# Editing a minibinder against FmdE

The target was FmdE, a protein of the molybdenum formylmethanofuran dehydrogenase operon from the Terrabacteria group, possibly represented here by a single domain.

Target sequence: MRTFEEDLQAAVAYHGHLCSGMILGVRMARLGLRELGIDEPRNYRDLIVYVEMDRCATDAVGVVTGCTPGRRRLKIIDYGKMAATFVDLASGRAVRVAARGAHFPPEGADLQAFWQELPDTEIFKCQPVQLDIPAEDLPGKPLHTVTCTRCGERVHDRRELVVDGEVLCRACARGAYYNVR

The starting minibinder had 93 residues: GVKEAKKELVEFMQKAFLESEEVKSVEYKDEILTINLKAGVSEPNFEQVNKPIYVRALKEMMEEERLLLSEENRKRFDELFDKLLEEVKLANQ

Computed backbone of the complex, before any changes:
């Protein structure tokens, strides 16, 4: 485990600036890892993390854990909450860490000094949880790939739909987020 | 063990899927089973089915293909996947 200062420095370097979200994200991730007994998270392939927002804290969690969306180990379930769930696939244990929302730094405060005075138990609650990870969301190479019959594009891990017997990507079946010009 | 159970399952699937009128060809290469259908292509990947969770995941993801099989072949499909799962569980103890 790196020190808090090393984790924070790495997270800020990745994200581009320091904010309460970065500090809280680093602390949240370190707490979740400690609760699971994961000492070297960046070398641990059975770690999956769900983050409940797509803000600064998400970058911090990613840097501390080494979990990334592209390796399918960092997943965003955007409830807009400062919370993350740390899952150990090998043990089946999972812990959700969520900010209590009880503390706000005054305007102009030294953010590190402010948060440094508060123990984890004042900032976060920890909840042992259970969840089923959908088969199509498991990390690793695609387990199953099909070809959309309309556009010819490949679709990984059951993101396709079957509509009247036709195998279609979601864009062909339901409309894309864009319009082809 | 795991290797033998996977081989048995894959060899069964290569024959069983060809019995369906919806299947044009079945090939197995580099741990990928390529099922060429009249309506498209399906590529289940057997490379990382070395933990129970991935064996279960692959079986679940193949449900649409499984439904192309006869009732008898669906039962055999389930039996062979369960056999693979048990061998993988033993190998991970």
């Amino acid at each position: 485990m790196r020190t808090f200062e090393e984790d924070l420095q790495a997270a800020v370097a990745y994200h581009g600036h320091l904010c309460s979200g970065m500090i809280l994200g680093v602390r949240m991730a370190r707490l979740g890892l400690r609760e699971l007994g994961i000492d070297e998270p960046r070398n641990y392939r059975d770690l999956i993390v769900y983050v409940e927002m797509d803000r600064c804290a998400t970058d911090a969690v990613g840097v501390v854990t080494g979990c990334t969306p592209g390796r399918r180990r960092l997943k965003i379930i955007d409830y807009g909450k400062m919370a993350a769930t740390f899952v150990d696939l090998a043990s089946g244990r999972a812990v959700r860490v969520a900010a209590r929302g009880a503390h706000f730094p005054p305007e102009g405060a030294d953010l590190q000094a402010f948060w440094q005075e508060l123990p984890d138990t004042e900032i976060f609650k920890c909840q042992p949880v259970q969840l089923d990870i959908p088969a199509e969301d498991l990390p690793g190479k695609p387990l199953h790939t099909v070809t959309c019959t309309r556009c010819g594009e490949r679709v990984h891990d059951r993101r396709e739909l079957v509509v009247d017997g036709e195998v279609l990507c979601r864009a062909c079946a339901r409309g894309a987020y864009y319009n082809v010009r | 063990g795991v290797k033998e159970a996977k081989k048995e399952l894959v060899e069964f699937m290569q024959k069983a899927f060809l019995e369906s009128e919806e299947v044009k060809s079945v090939e197995y290469k580099d741990e990928i089973l390529t099922i060429n259908l009249k309506a498209g292509v399906s590529e289940p990947n057997f490379e990382q089915v070395n933990k129970p969770i991935y064996v279960r995941a692959l079986k679940e993801m193949m449900e649409e293909e499984r439904l192309l099989l006869s009732e008898e072949n669906r039962k055999r499909f389930d039996e062979l996947f369960d056999k693979l799962l048990e061998e993988v569980k033993l190998a991970n103890q």

The site centered on the target's H144–T147 strand, the preceding L138–L143 loop, and nearby A135, E136, D157 and R158. The binder's third strand paired with the target's strand, while its second helix lay alongside. All structures and binding effects were computed, and none has been tested experimentally.

Each variant was compared with its parent, the best design up to that point. Edits always refer to binder residues.

## Y54->I/A57->L

The Y54->I/A57->L variant showed greatly reduced predicted binding. In the parent's second helix, Y54 lay against target L138 and hydrogen-bonded to the P139 backbone, while A57 touched target A135. The variant could not be placed reliably. Isoleucine lacks tyrosine's hydroxyl, and leucine may have crowded a space suited to alanine.

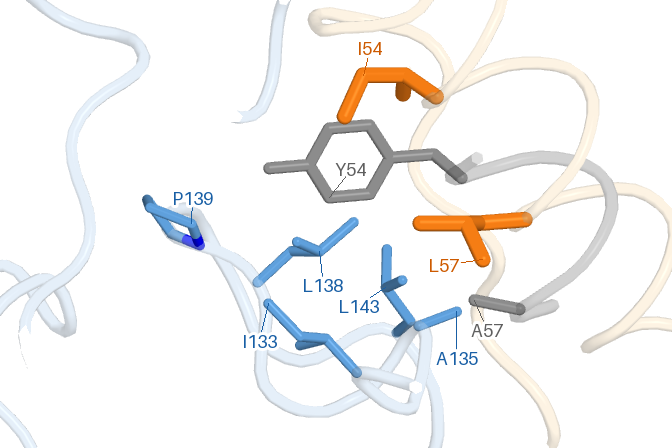
Y54->I/A57->L near target A135, L138 and P139, with old side chains in gray, new ones in orange and target residues in blue. In every panel, a dashed line is a polar contact in that particular model; some don't hold up in repeat predictions, and the text doesn't count them.

## S42->E/Q48->L/K51->M

For predicted binding, S42->E/Q48->L/K51->M was very harmful. Strand residue S42 had hydrogen-bonded to target H144. In the following loop, Q48 had bonded to the target's K141 backbone and K51 had paired with target D46. No dependable pose emerged, perhaps because leucine and methionine cannot supply those polar links.

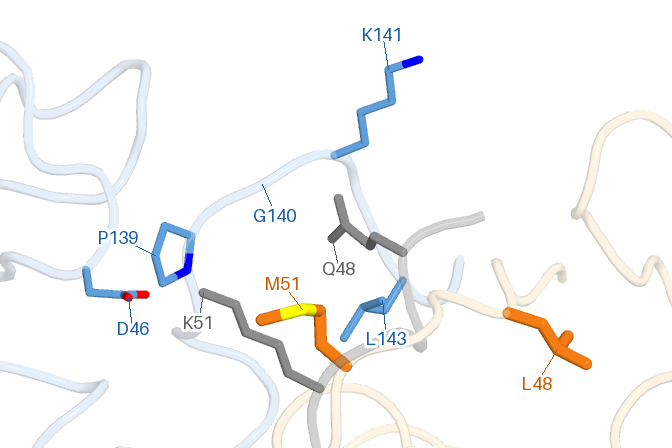
Q48->L/K51->M laid onto the parent's pose, near target D46, G140 and K141.

## E43->L/I53->L/Y54->L

The computed effect of E43->L/I53->L/Y54->L was strongly unfavorable, leaving the pose uncertain. Leucine could preserve neither E43's salt bridge to target R154 nor Y54's hydrogen bond to target P139. It also reshaped position 53, which had touched target L138. Any of these might have contributed.

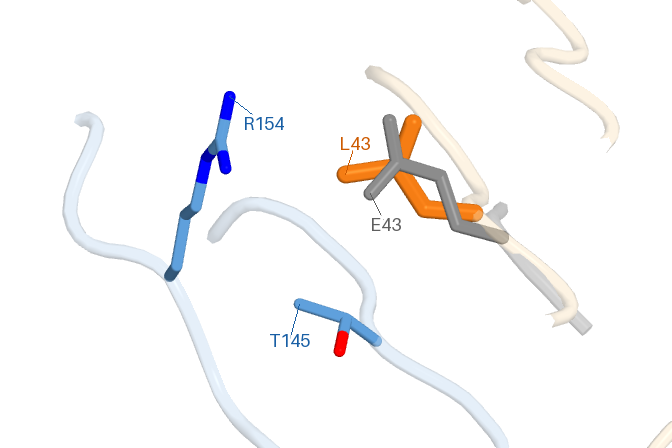
E43->L beside target T145 and R154.

## E64->Q

Applied to the parent, E64->Q was about neutral for predicted binding. Helix residue E64 had only grazed target R158 and V162, whereas glutamine settled against V162. Binder E60 gained a salt bridge to R158, but other contacts loosened, possibly offsetting it. The edit was dropped.

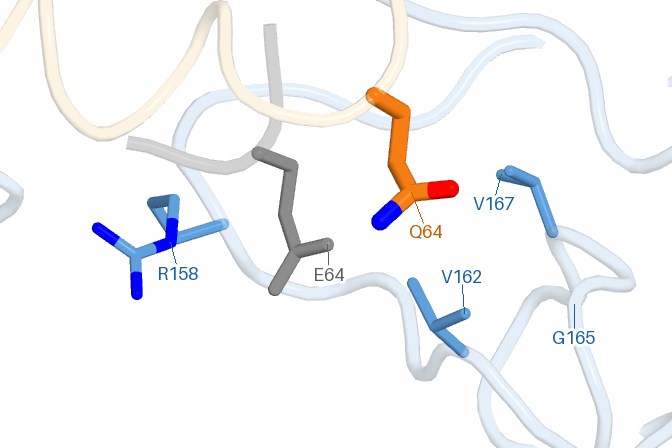
E64->Q near target R158 and V162.

## M61->L/E64->R

The M61->L/E64->R variant showed improved predicted binding and became the parent. Leucine kept methionine's contacts with target A135, E136, L143, H144 and R158, giving up only D157. R64 leaned on target V162 and formed a salt bridge with E160, despite approaching the like-charged R158. Compact hydrophobic packing or the new charge pair could explain the gain, but the edits were not separated.

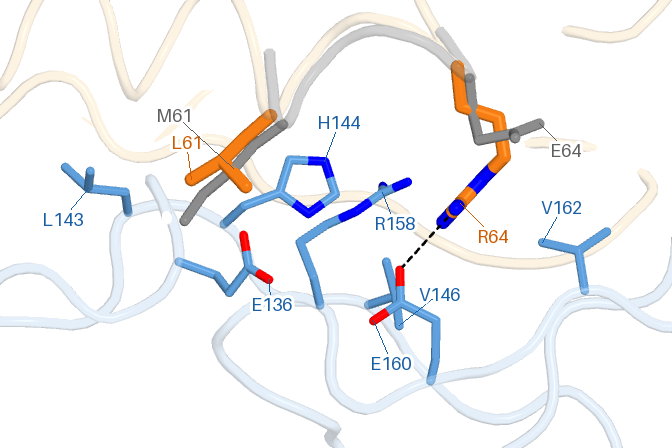
M61->L/E64->R among target L143, H144, R158, E160 and V162.

## I53->R

For predicted binding, I53->R was beneficial, and it was carried forward. Isoleucine had touched target L138. Arginine kept that contact, reached target L89 and hydrogen-bonded to its backbone, so a long hydrocarbon stem with a polar tip apparently suited this spot. Binder E60 also gained a salt bridge and a hydrogen bond with target R158, while R64's close approach to R158 disappeared.

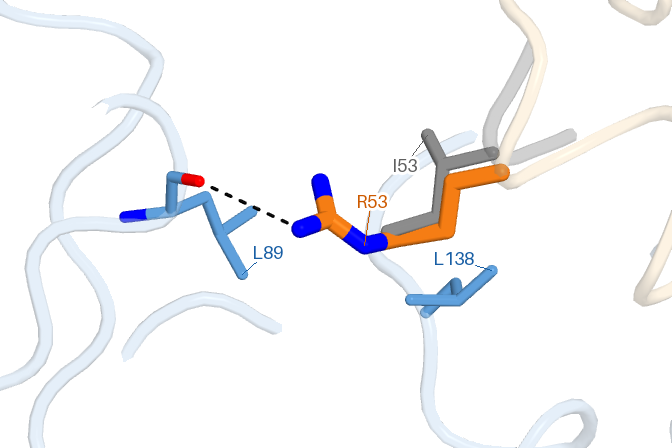
I53->R beside target L89 and L138.

## A39->G

The computed effect of A39->G on binding was essentially nil, so the parent stayed. Both residues merely brushed target T149 from their loop, suggesting that the methyl group contributed little.

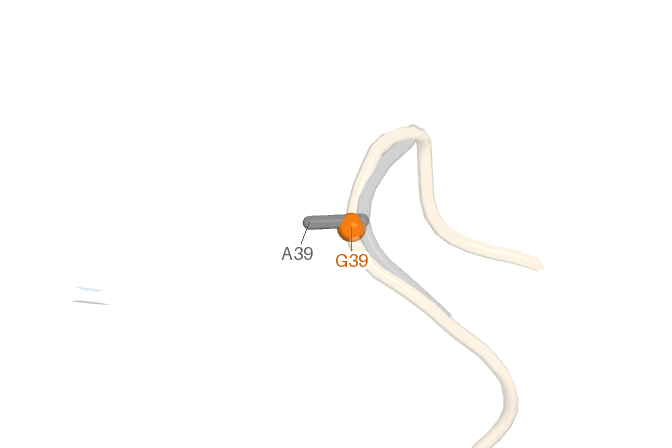
A39->G, with no target residue close enough to be drawn.

## A39->G/V41->T/P44->N

Applied to the parent, A39->G/V41->T/P44->N favored predicted binding, and all three edits were kept. G39 remained peripheral. T41 preserved valine's backbone pairing with target T147 and added another hydrogen bond to it. N44 made less contact with target H144 than proline had, and binder S42 lost its bond to H144.

Since A39->G alone had been neutral, the strand edits were the likelier cause. Threonine favors strands, and replacing proline frees the backbone, but the contacts did not fully explain the gain.

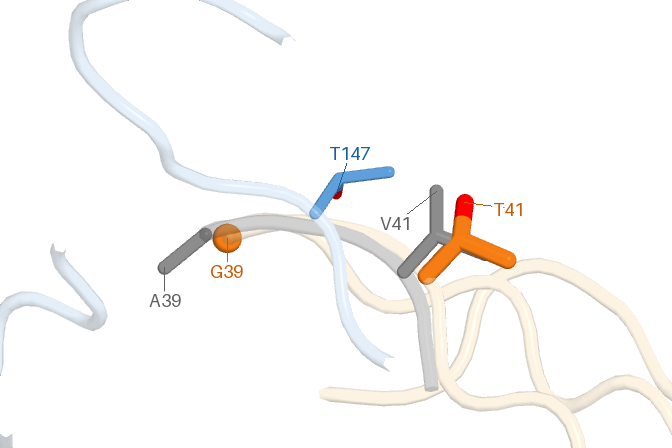
V41->T and A39->G, with target T147.

## E43->M/E47->R/L61->A

The E43->M/E47->R/L61->A variant showed sharply reduced predicted binding and had no trustworthy pose. Methionine removed the charge that paired with target R154, and arginine put a positive charge where loop residue E47 had attracted target K141. Alanine probably also underfilled L61's space by target L143 and H144.

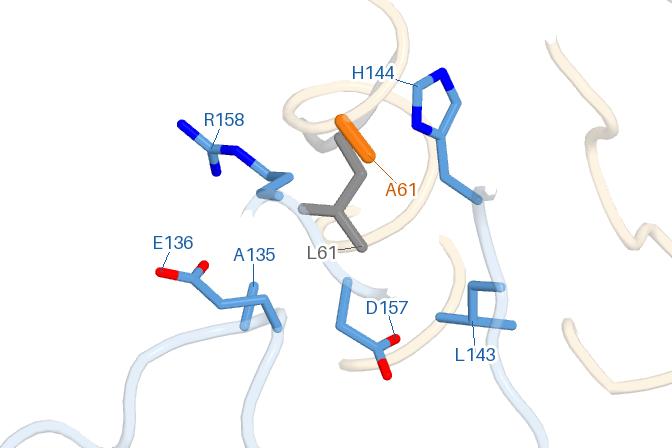
L61->A facing target A135, E136, L143 and H144.

## N45->Y/L61->N

For predicted binding, N45->Y/L61->N was severely harmful. Strand residue N45 had hydrogen-bonded to the target's P142 backbone and paired with L143. The model could not settle on a pose. Tyrosine may have been too large there, and asparagine too polar to replace L61's packing.

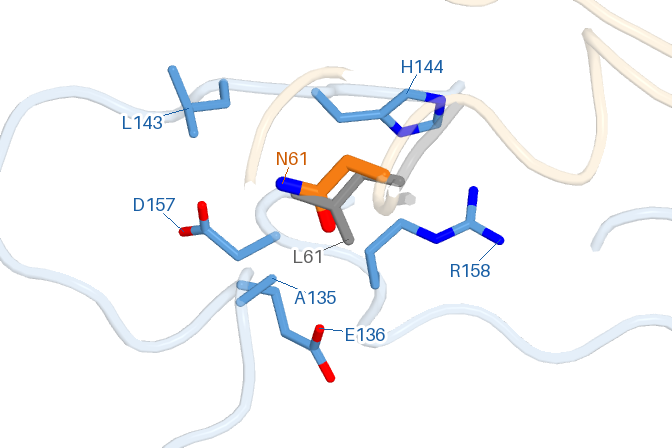
L61->N among target E136, L143, H144 and R158.

## G40->A/A57->V/L61->Q

The computed effect of G40->A/A57->V/L61->Q was highly unfavorable, with no reliable placement. G40 had skimmed target T147 and A57 had rested on target A135. Added bulk at either position, or a polar amide replacing L61 against target L143, could have disturbed the fit.

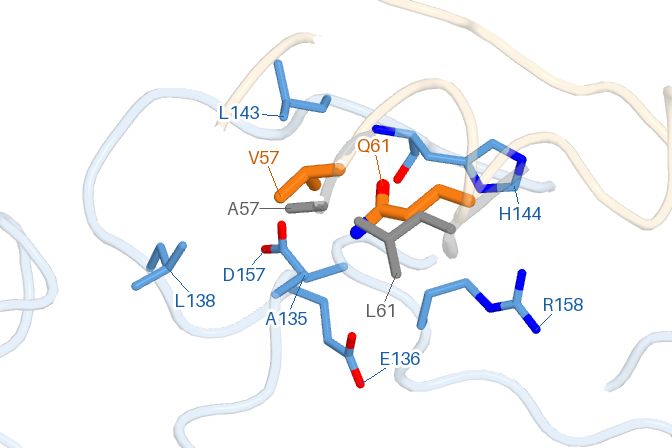
L61->Q and A57->V near target A135, L138, L143 and H144.

## R53->W/L61->Y

Applied to the parent, R53->W/L61->Y strongly disfavored predicted binding. Tryptophan spread over target D46, L89, A90 and L138 but lost arginine's bond to the L89 backbone. Tyrosine added hydrogen bonds to the target's A135 and E136 backbones. Meanwhile, binder Y54, E60 and E65 each lost an interaction, suggesting that the large rings gained contacts at their neighbors' expense.

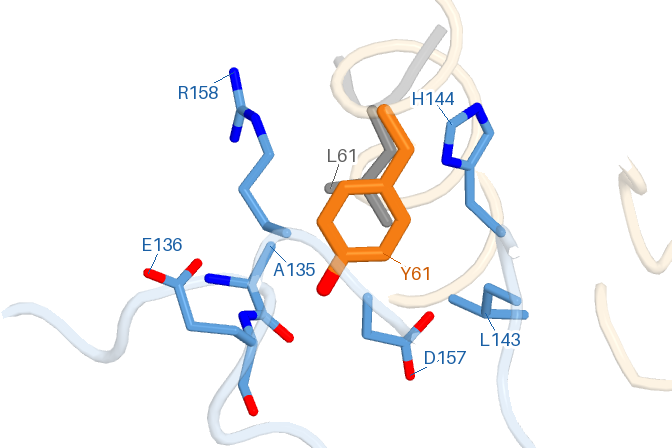
L61->Y near target A135, E136, H144 and D157.

## N45->F/Q48->T/A57->N

The N45->F/Q48->T/A57->N variant showed much weaker predicted binding, and its pose was unresolved. Phenylalanine could not reproduce N45's bond to target P142, and threonine was probably too short for Q48's bond to the target's K141 backbone. Asparagine also introduced a larger, polar group opposite target A135.

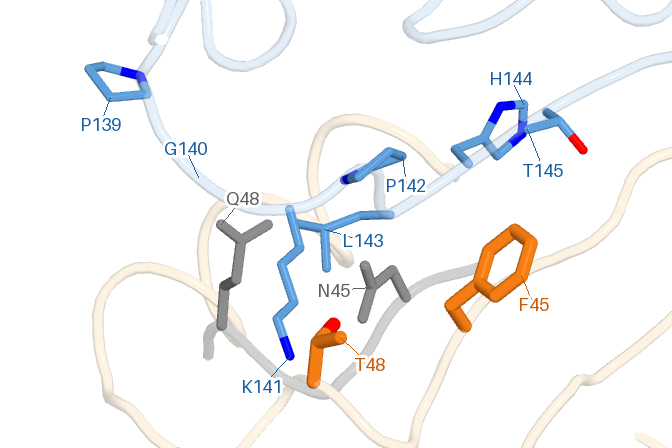
N45->F/Q48->T along target G140, K141, P142 and L143.

## E60->Q/L61->M

For predicted binding, E60->Q/L61->M was harmful. Uncharged Q60 lost both the salt bridge and the hydrogen bond to target R158, and binder R64 again approached that positive residue. Methionine regained target D157 but left A135. Losing the charge pair was a plausible cause, though methionine may have shared the cost.

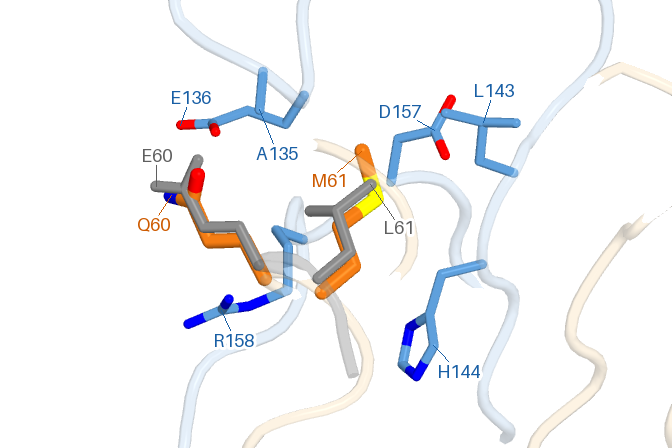
L61->M/E60->Q near target A135, D157 and R158.

## L58->I

The computed effect of L58->I on binding was negligible, and it was not retained. Both isomers made only glancing contact with target L143 from the helix, so their shape apparently mattered little.

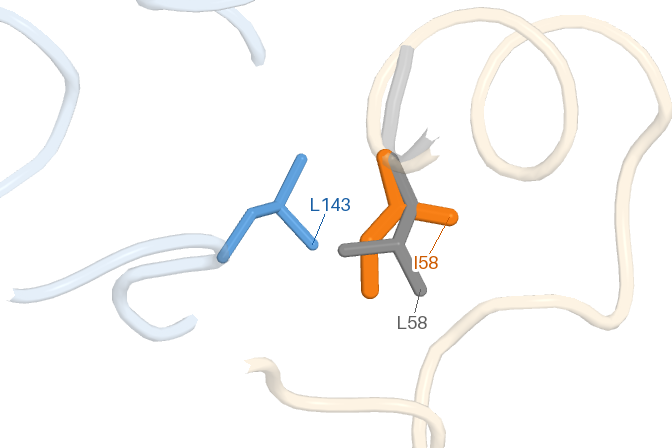
L58->I beside target L143.

## L61->F

Applied to the parent, L61->F disfavored predicted binding. Phenylalanine kept all of leucine's contacts and added target D157, but binder E60 lost its hydrogen bond to target R158. This single edit suggested that hydrophobicity was not enough at position 61, and that size and shape counted too.

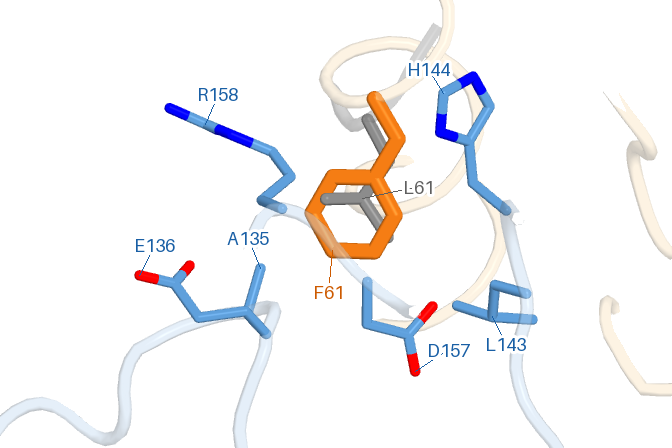
L61->F among target L143, H144, D157 and R158.

## L61->E/L85->A

The L61->E/L85->A variant showed greatly reduced predicted binding. Glutamate lost leucine's contacts with target A135 and L143 and brought a negative charge near target D157, while binder E60's salt bridge to R158 broke. Repulsion and poorer packing were likely causes. Position 85, in the third helix, had no persistent target contact in either form, though an effect on the binder's fold remained possible.

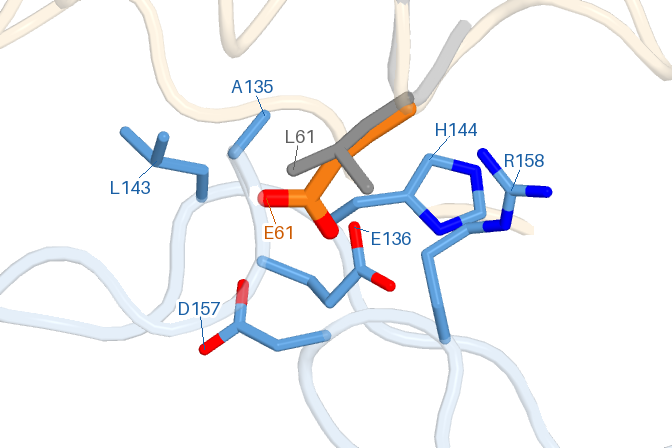
L61->E near target E136, D157 and R158.

## G40->D/N45->L/R64->M

For predicted binding, G40->D/N45->L/R64->M was very harmful. D40 added a hydrogen bond to the target's T147 backbone and touched T149 and V167, while M64 kept arginine's contact with V162. L45 still paired with target L143 but lost the bond to P142. Binder T41's extra hydrogen bond and E60's salt bridge also vanished, and these polar losses may have outweighed the new contacts.

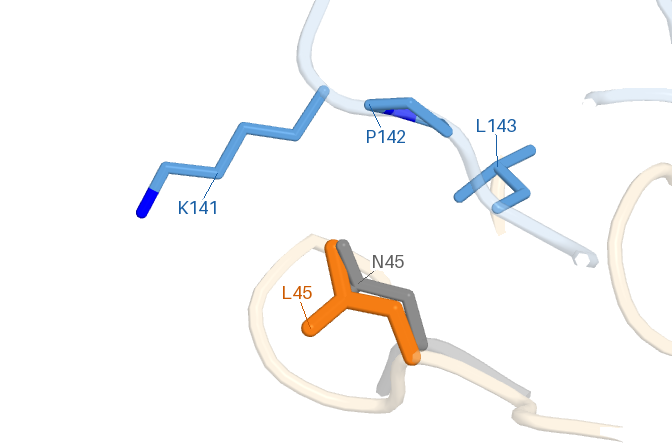
N45->L beside target K141, P142 and L143.

## The final design

The best design carried A39->G/V41->T/P44->N/I53->R/M61->L/E64->R. Its predicted binding was far better than that of the starting design, and its interface was modeled with confidence.

Final sequence: GVKEAKKELVEFMQKAFLESEEVKSVEYKDEILTINLKGGTSENNFEQVNKPRYVRALKELMERERLLLSEENRKRFDELFDKLLEEVKLANQ

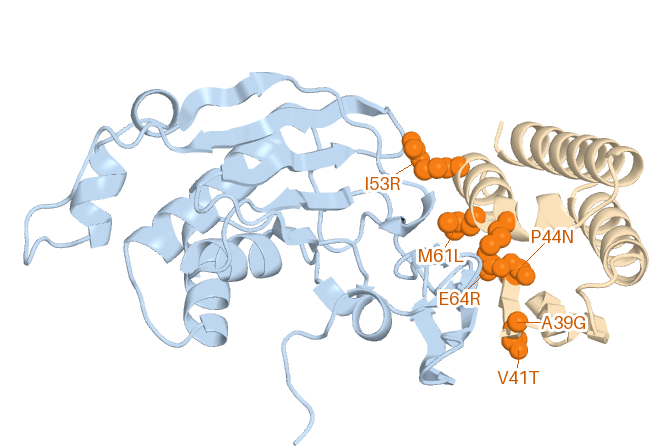
The final complex, with the target in pale blue, the binder in pale orange and the changed side chains as orange spheres.

## What the target wants from a binder

The predictions favored a binder strand whose positions 41, 43 and 45 paired with the backbones of target T147, T145 and L143. The best design reinforced this with acidic side chains at 43 and 47, facing target R154 and K141, and amides at 45 and 48 that bonded to the target's loop backbone.

On the helix, they favored arginine at 53 reaching target L89, tyrosine at 54 against L138 and P139, a small residue at 57 opposite A135, and glutamate at 60 for R158. Leucine fitted best at 61, between target A135, L143, H144 and R158. Binder R64 and E65 completed the interface at target V162 and H144, while positions 39 and 58 tolerated conservative edits.

The predictions argued against aromatic, polar, acidic or very small residues at 61, and against trading polar links for hydrophobic bulk. Apart from I53->R and L61->F, the evidence for these side-chain preferences came from combined edits, so it is less certain for any one position.